Antibody Fv recognition of an NADPH-dependent ferric siderophore reductase

The target is an NADPH-dependent ferric siderophore reductase from Betaproteobacteria.

Target sequence: MIPTGFDWHLLIGDDTALPAIARRLEELPAGTRAAAVIEVADPSARIEFTTRAELHLVWCYRNETGYRGEPLLQAVREIYLPEDGEGYVWAAGESATMRAVRYHLCTERGVDKSRIRAASYWKQGAVAVHENLDD

Starting Fv: VH: QVQLQQPGADLVRPGVSVKLSCKASGYTSTSSFFNWVKQRPGQGLEWIGMIIPADDFIRLSQKFKDKATLTVDKSSSTAYMQLSSPTSEDSAVYYCARDKGSRRLMAYWGQGTLVTVSA VL: DIVLTQSPASLTVSLGQRATISCRASKSVSSFGTNHLEWYQQKPGQPPKLLIYRASNLESGIPARFSGSGSRTDFTLTINPVEADDVATYYCQQSFETPPTFGGGTKLEIK

A model of the two together, with the target as the first chain:
Amino acid sequence: MIPTGFDWHLLIGDDTALPAIARRLEELPAGTRAAAVIEVADPSARIEFTTRAELHLVWCYRNETGYRGEPLLQAVREIYLPEDGEGYVWAAGESATMRAVRYHLCTERGVDKSRIRAASYWKQGAVAVHENLDD
Amino acid sequence: QVQLQQPGADLVRPGVSVKLSCKASGYTSTSSFFNWVKQRPGQGLEWIGMIIPADDFIRLSQKFKDKATLTVDKSSSTAYMQLSSPTSEDSAVYYCARDKGSRRLMAYWGQGTLVTVSA
Amino acid sequence: DIVLTQSPASLTVSLGQRATISCRASKSVSSFGTNHLEWYQQKPGQPPKLLIYRASNLESGIPARFSGSGSRTDFTLTINPVEADDVATYYCQQSFETPPTFGGGTKLEIK
């Protein structure tokens, strides 16, 4: 369920979040401004999205020796956030990465905690975990 | 009034690494980016990379990944760029530049350092 | 990488006339409805100076005779009227994605 009444949406995730991101993009109303920042293993893992939103799509890729989540966090730190309008942020992926993304957006970029939902879909070195990240 | 101070010139022997400096003043935050830009004589502008003083977050242009090393001294608000193994192709003016809220928007520029690599 | 193509490479105008410089991006530089395209002026021996940011916003301290327009991939810097102080090279730059890239430059000269 996508919250209504927001002028822009930012979706953030890794490969485990792709189905959820795709569904959310399909559900956005026409004319909605959106960006998606997605980390996958390499370009062959990209998919096409069906959306009526004006979408700025950013793919980032894991390198051979890098930690998962580092490319995603790098891209999030660089993404433009509109100065006007009400925004909503949805993020899902690896637990530590999602905590870092939430911290950056809320603490360094000033995103209101009520305007972001970050969920842990999995945790490095653990069997699949799904939880919502709150304070 | 943001100011970026760079030495005006540096004469460099081939193969001897050189470290360029860029001292910032007038800023109130360590979360803006130091950008580095190369300009060869009579040529256009070429982005080298950027660094955030707050956490040493670094991005480098692919072309410069084995040529440039970016560092920052937060206590003096000074950014550094080291050029490894300089050749005549590295002779250029090197600018530092900083954003004012938009990450890749270079609003403030230093005067540039002219690096001349002797043939 | 996003390639920015400026035209013309050089431009000669008379004082008081209009100068128009174009910049075309190899892909859209629009995010959230905002165009991430900057214009800089550079005089010999000086660093670039920001004139216009996000396609159409005049930087503080820049005369109103400079203006920017365009969207997505096609952008224009207009100088009207041209004054003697405007002799310089002009660059566009995209701030949309990393690496930020610059156009090849346009030299403006006065007859």

The site combines helical residues (Q74, R77, E78, E108, R109), a loop from I79 to E83, and strands carrying W8, H9, R33 to A35, E54 and H56. Target residues have no prefix, while H: and L: mark the antibody's heavy and light chains, each numbered sequentially. Structures and binding effects alike are computed, not measured. Each round modifies the current lead, initially the starting Fv.

1. H:R59P replaces a CDR-H2 arginine that lies against E78 and forms a salt bridge with it. The substitution makes for a worse predicted binder. No reliable pose emerges, but proline cannot supply the charge pair and may also strain the backbone.

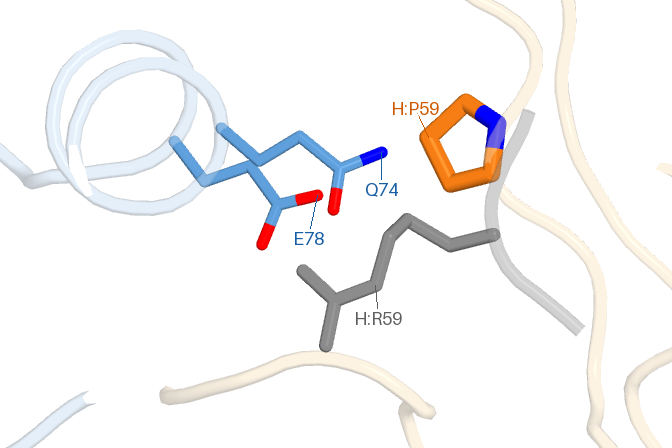
H:R59P beside Q74 and E78, with the old side chain gray, the new one orange and target residues blue. Here and below, any dashes link polar atoms that lie close in one sampled model; a bond that most other predictions lack is treated as absent in the text.

2. H:R59Q exchanges the same partner of E78 for a neutral amide. This variant is predicted to underperform the current lead. Its placement is uncertain, though the result suggests that hydrogen-bonding ability does not replace arginine's charge and reach.

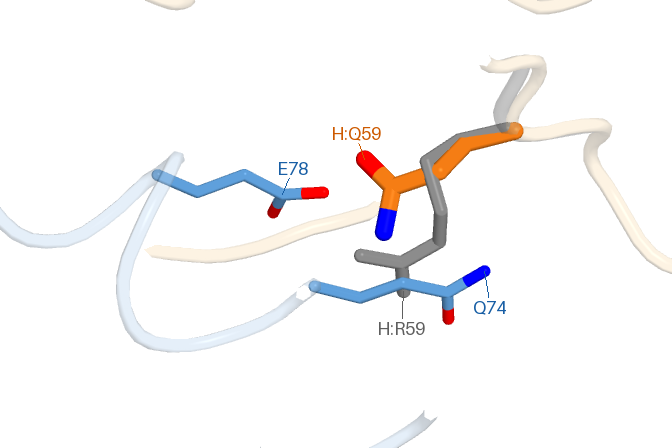
H:R59Q overlaid on the earlier pose, with Q74 and E78.

3. H:R104Q + L:T34M alters a CDR-H3 arginine that engages both the backbone and carboxylate of E78, and a CDR-L1 threonine resting on Y80. Predicted binding falls sharply. Lost charge or added bulk could be responsible, but there is no dependable structure and neither substitution is isolated.

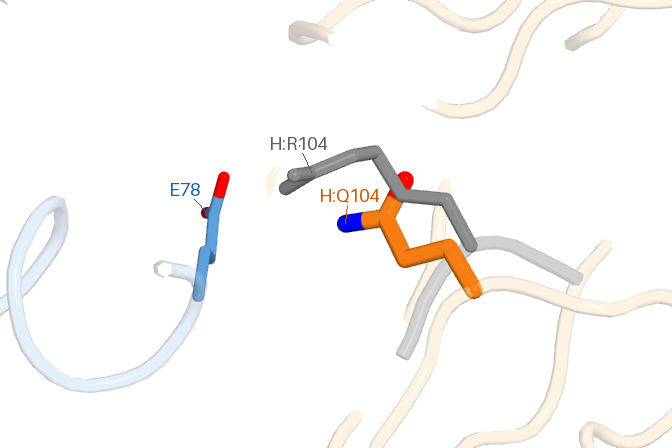
H:R104Q overlaid on the earlier pose, with E78.

4. L:F32I + L:R54F changes two light-chain contacts. The CDR-L1 phenylalanine nestles among W8, R33, A34, A35 and P82, with a backbone hydrogen bond to R33, while the CDR-L2 arginine pairs with E83. Once both substitutions are made, the modelled interaction is severely undermined. The geometry is unresolved, and either a poorly fitting β-branched side chain or the missing salt bridge could contribute.

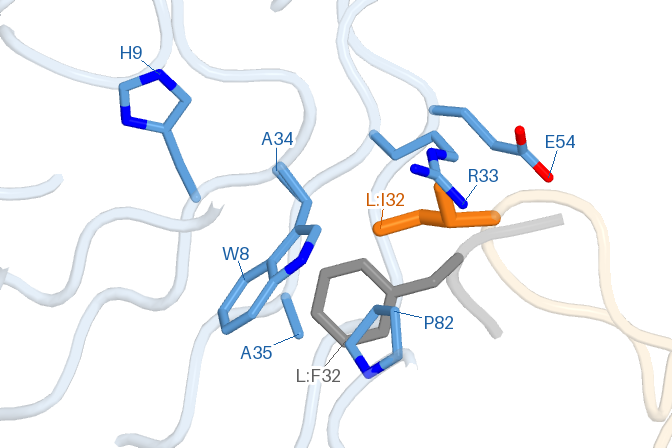
L:F32I overlaid on the earlier pose, with W8, R33 to A35 and P82.

5. H:R103L + H:R104K replaces adjacent CDR-H3 arginines. H:R103 hydrogen-bonds to the R77 backbone and touches E78 and the like-charged R109, while H:R104 grips E78. With this pair, the predicted association deteriorates. The new contacts are unclear, but keeping a positive charge at H:104 is apparently insufficient when both guanidinium groups go.

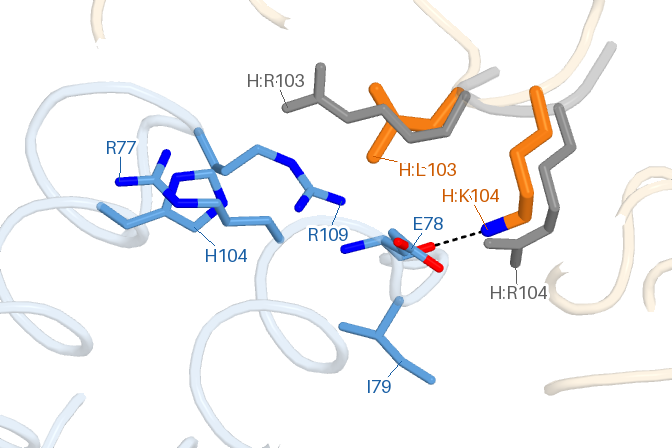
H:R103L + H:R104K with target residues R77, E78, I79, H104 and R109.

6. L:H36W enlarges the CDR-L1 histidine that lies against Y80. The substitution makes for a far worse predicted binder. No trustworthy pose is available, although the indole may simply be too large for the space beside Y80.

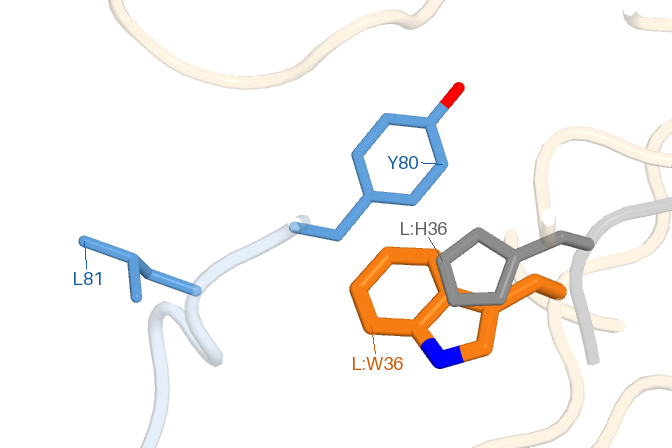
L:H36W with Y80 and L81.

7. L:F32E puts a carboxylate where phenylalanine meets W8, R33 to A35 and P82. The variant is predicted to fall far short of the current lead. Its binding mode is undetermined, but burying a charge on this largely nonpolar patch is probably costly, even with R33 nearby.

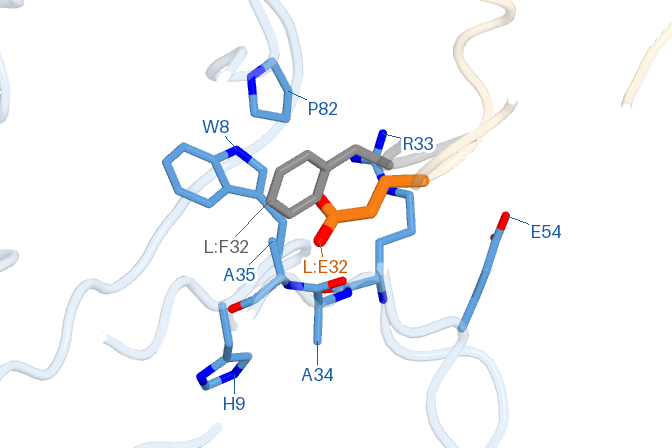
L:F32E overlaid on the earlier pose, with W8, R33 to A35, E54 and P82.

8. L:H36S + L:R54Y shrinks the histidine beside Y80 and replaces the arginine paired with E83. Predicted binding decreases. Reduced packing and loss of the salt bridge are both plausible causes, with no firm structure to distinguish them.

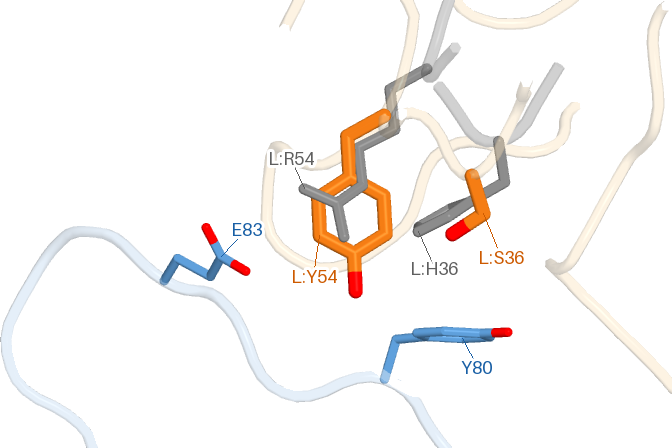
L:H36S + L:R54Y with Y80 and E83.

9. L:F32L trades the aromatic ring on the W8 and P82 patch for an aliphatic side chain. Once it is made, the modelled interaction is about preserved, and the current lead keeps phenylalanine. Leucine touches the same residues, although the backbone hydrogen bond to R33 is absent. Suitably shaped nonpolar bulk seems to matter more here than aromaticity.

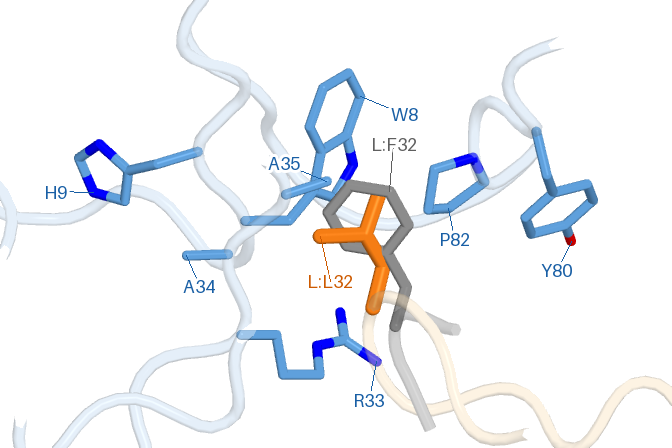
L:F32L with W8, R33 to A35, Y80 and P82.

10. H:R59I places a branched hydrocarbon where arginine bridges to E78. With this substitution, the predicted association weakens. The pose is again uncertain, but the losses with proline, glutamine and isoleucine together point to the value of the salt bridge.

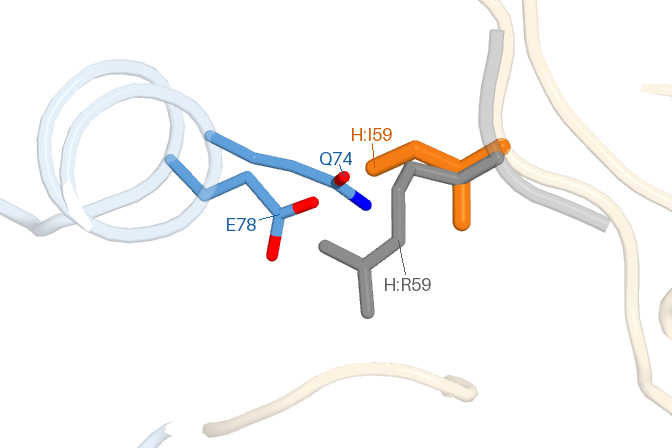
H:R59I with Q74 and E78.

11. H:F57Y adds a hydroxyl to the CDR-H2 ring lying against Q74 and R77. It makes for a better predicted binder, which becomes the current lead. Tyrosine keeps both contacts and also touches and hydrogen-bonds to E78. The gain probably comes from adding a polar interaction without giving up the ring's packing.

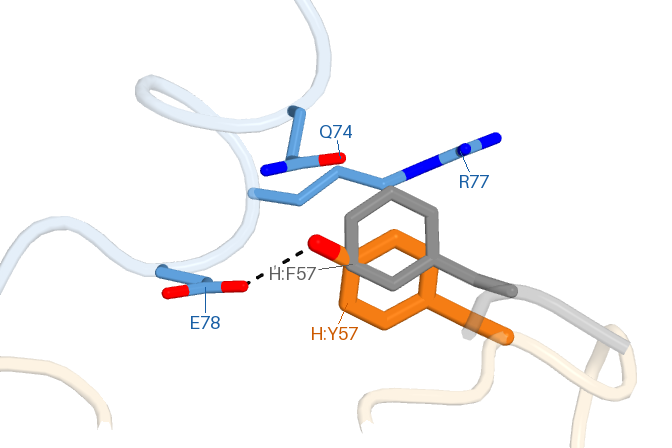
H:F57Y with Q74, R77 and E78.

12. H:R104V + L:S31Q removes the CDR-H3 arginine holding E78 and lengthens a CDR-L1 serine that touches and hydrogen-bonds to H56. The variant is predicted to underperform the current lead by a wide margin. It cannot be placed reliably, and the cost could lie with valine near E78, glutamine crowding H56, or both.

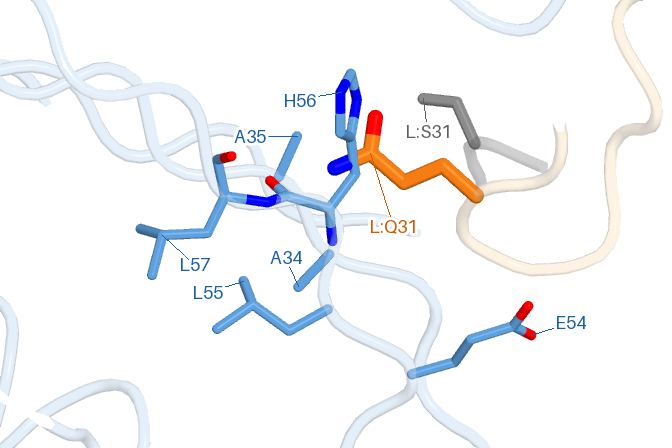
L:S31Q overlaid on the earlier pose, with A34, A35 and E54 to L57.

13. L:H36L replaces the imidazole against Y80 with a nonpolar group of similar size. Predicted binding rises greatly, and the substitution joins H:F57Y in the current lead. Leucine still contacts Y80, and L:F32 now reaches target residue L10. Given the losses with tryptophan and the serine-containing pair, a medium-sized hydrophobic residue seems to fit best, perhaps because it is easier to bury than histidine.

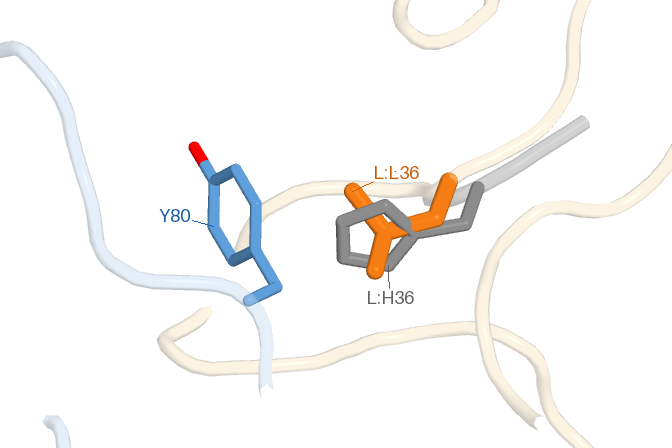
L:H36L with Y80.

14. H:R104H + L:S30L changes CDR-H3 and CDR-L1. In the current lead, H:R104 hydrogen-bonds to the R77 backbone, touches E78 and sits near the like-charged R109, while L:S30 only grazes H56. Once both substitutions are made, the modelled interaction is strengthened, and both are carried forward. The histidine has no persistent target contact, and the leucine merely brushes E54 and H56. Elsewhere, H:S31 gains a hydrogen bond to the E108 backbone, H:S102 meets Y80 as L:T34 leaves it, and L:F32 exchanges target residue L10 for L81. Relief of repulsion from R109 and a resettling of the loops may explain the gain, but neither substitution can be credited alone.

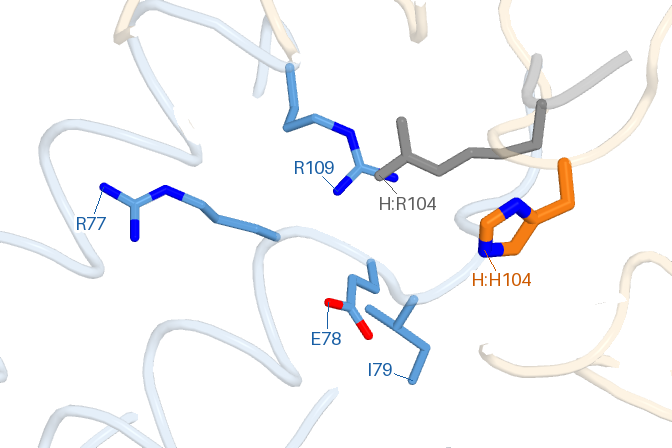
H:R104H with R77, E78, I79 and R109.

15. L:G33S adds a side chain to a CDR-L1 glycine in marginal contact with R33 and E54. With it, the predicted association holds about level, and the current lead retains glycine. Serine rests against R33 and hydrogen-bonds to E54, and L:T34 returns to Y80. These extra contacts bring no evident benefit, possibly because desolvation offsets them.

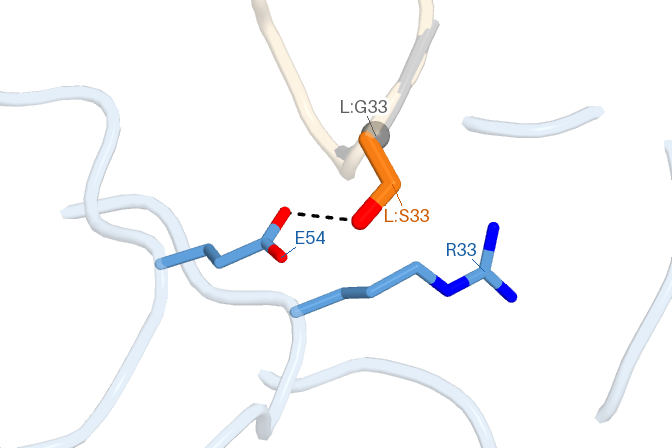
L:G33S with R33 and E54.

16. H:Y57D substitutes a short acid for the tyrosine that spans Q74, R77 and E78 and hydrogen-bonds to E78. It makes for a far worse predicted binder and is not retained. Aspartate hydrogen-bonds to Q74 and forms a salt bridge with R77, but lies close to E78. Contacts shift elsewhere too, including loss of the bond from H:S31 to E108. Repulsion and the missing ring probably outweigh the new charge pair.

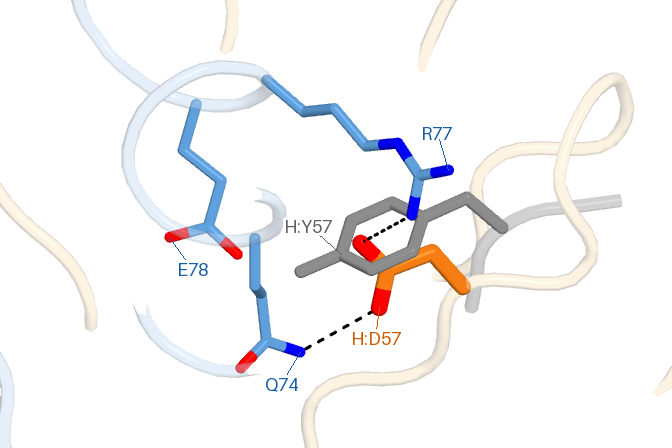
H:Y57D with Q74, R77 and E78.

The best design overall carries H:F57Y + H:R104H + L:S30L + L:H36L. Its interface is modelled with confidence, and it is predicted to bind far better than the starting Fv.

Final Fv: VH: QVQLQQPGADLVRPGVSVKLSCKASGYTSTSSFFNWVKQRPGQGLEWIGMIIPADDYIRLSQKFKDKATLTVDKSSSTAYMQLSSPTSEDSAVYYCARDKGSRHLMAYWGQGTLVTVSA VL: DIVLTQSPASLTVSLGQRATISCRASKSVLSFGTNLLEWYQQKPGQPPKLLIYRASNLESGIPARFSGSGSRTDFTLTINPVEADDVATYYCQQSFETPPTFGGGTKLEIK

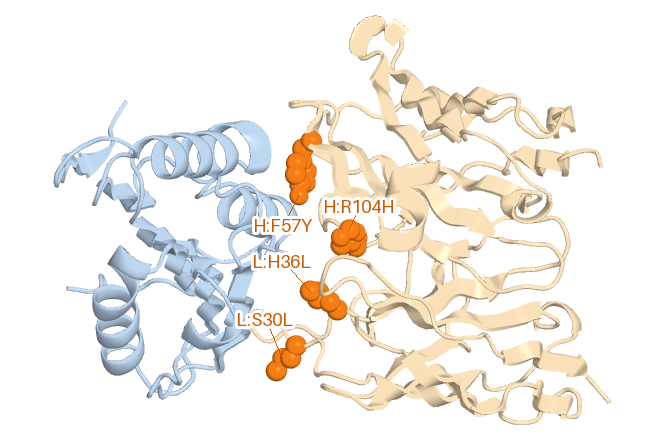
The final complex, with the target pale blue, the binder pale orange and side chains that differ from the start as orange spheres.

Around R77 and E78, the predictions favor a long cation at H:59 and a hydrogen-bonding aromatic ring at H:57. On the light chain, they favor phenylalanine or leucine at L:32 for the W8 and P82 patch, and leucine at L:36 against Y80. The best design also keeps H:D55 and H:R103 on R77, L:S31 on H56 and L:R54 on E83, though none is tested alone. Arginine at H:104 appears dispensable, at least when histidine replaces it alongside the other retained substitutions. The predictions argue against neutral residues at H:59, acids at H:57 or L:32, and an oversized ring at L:36.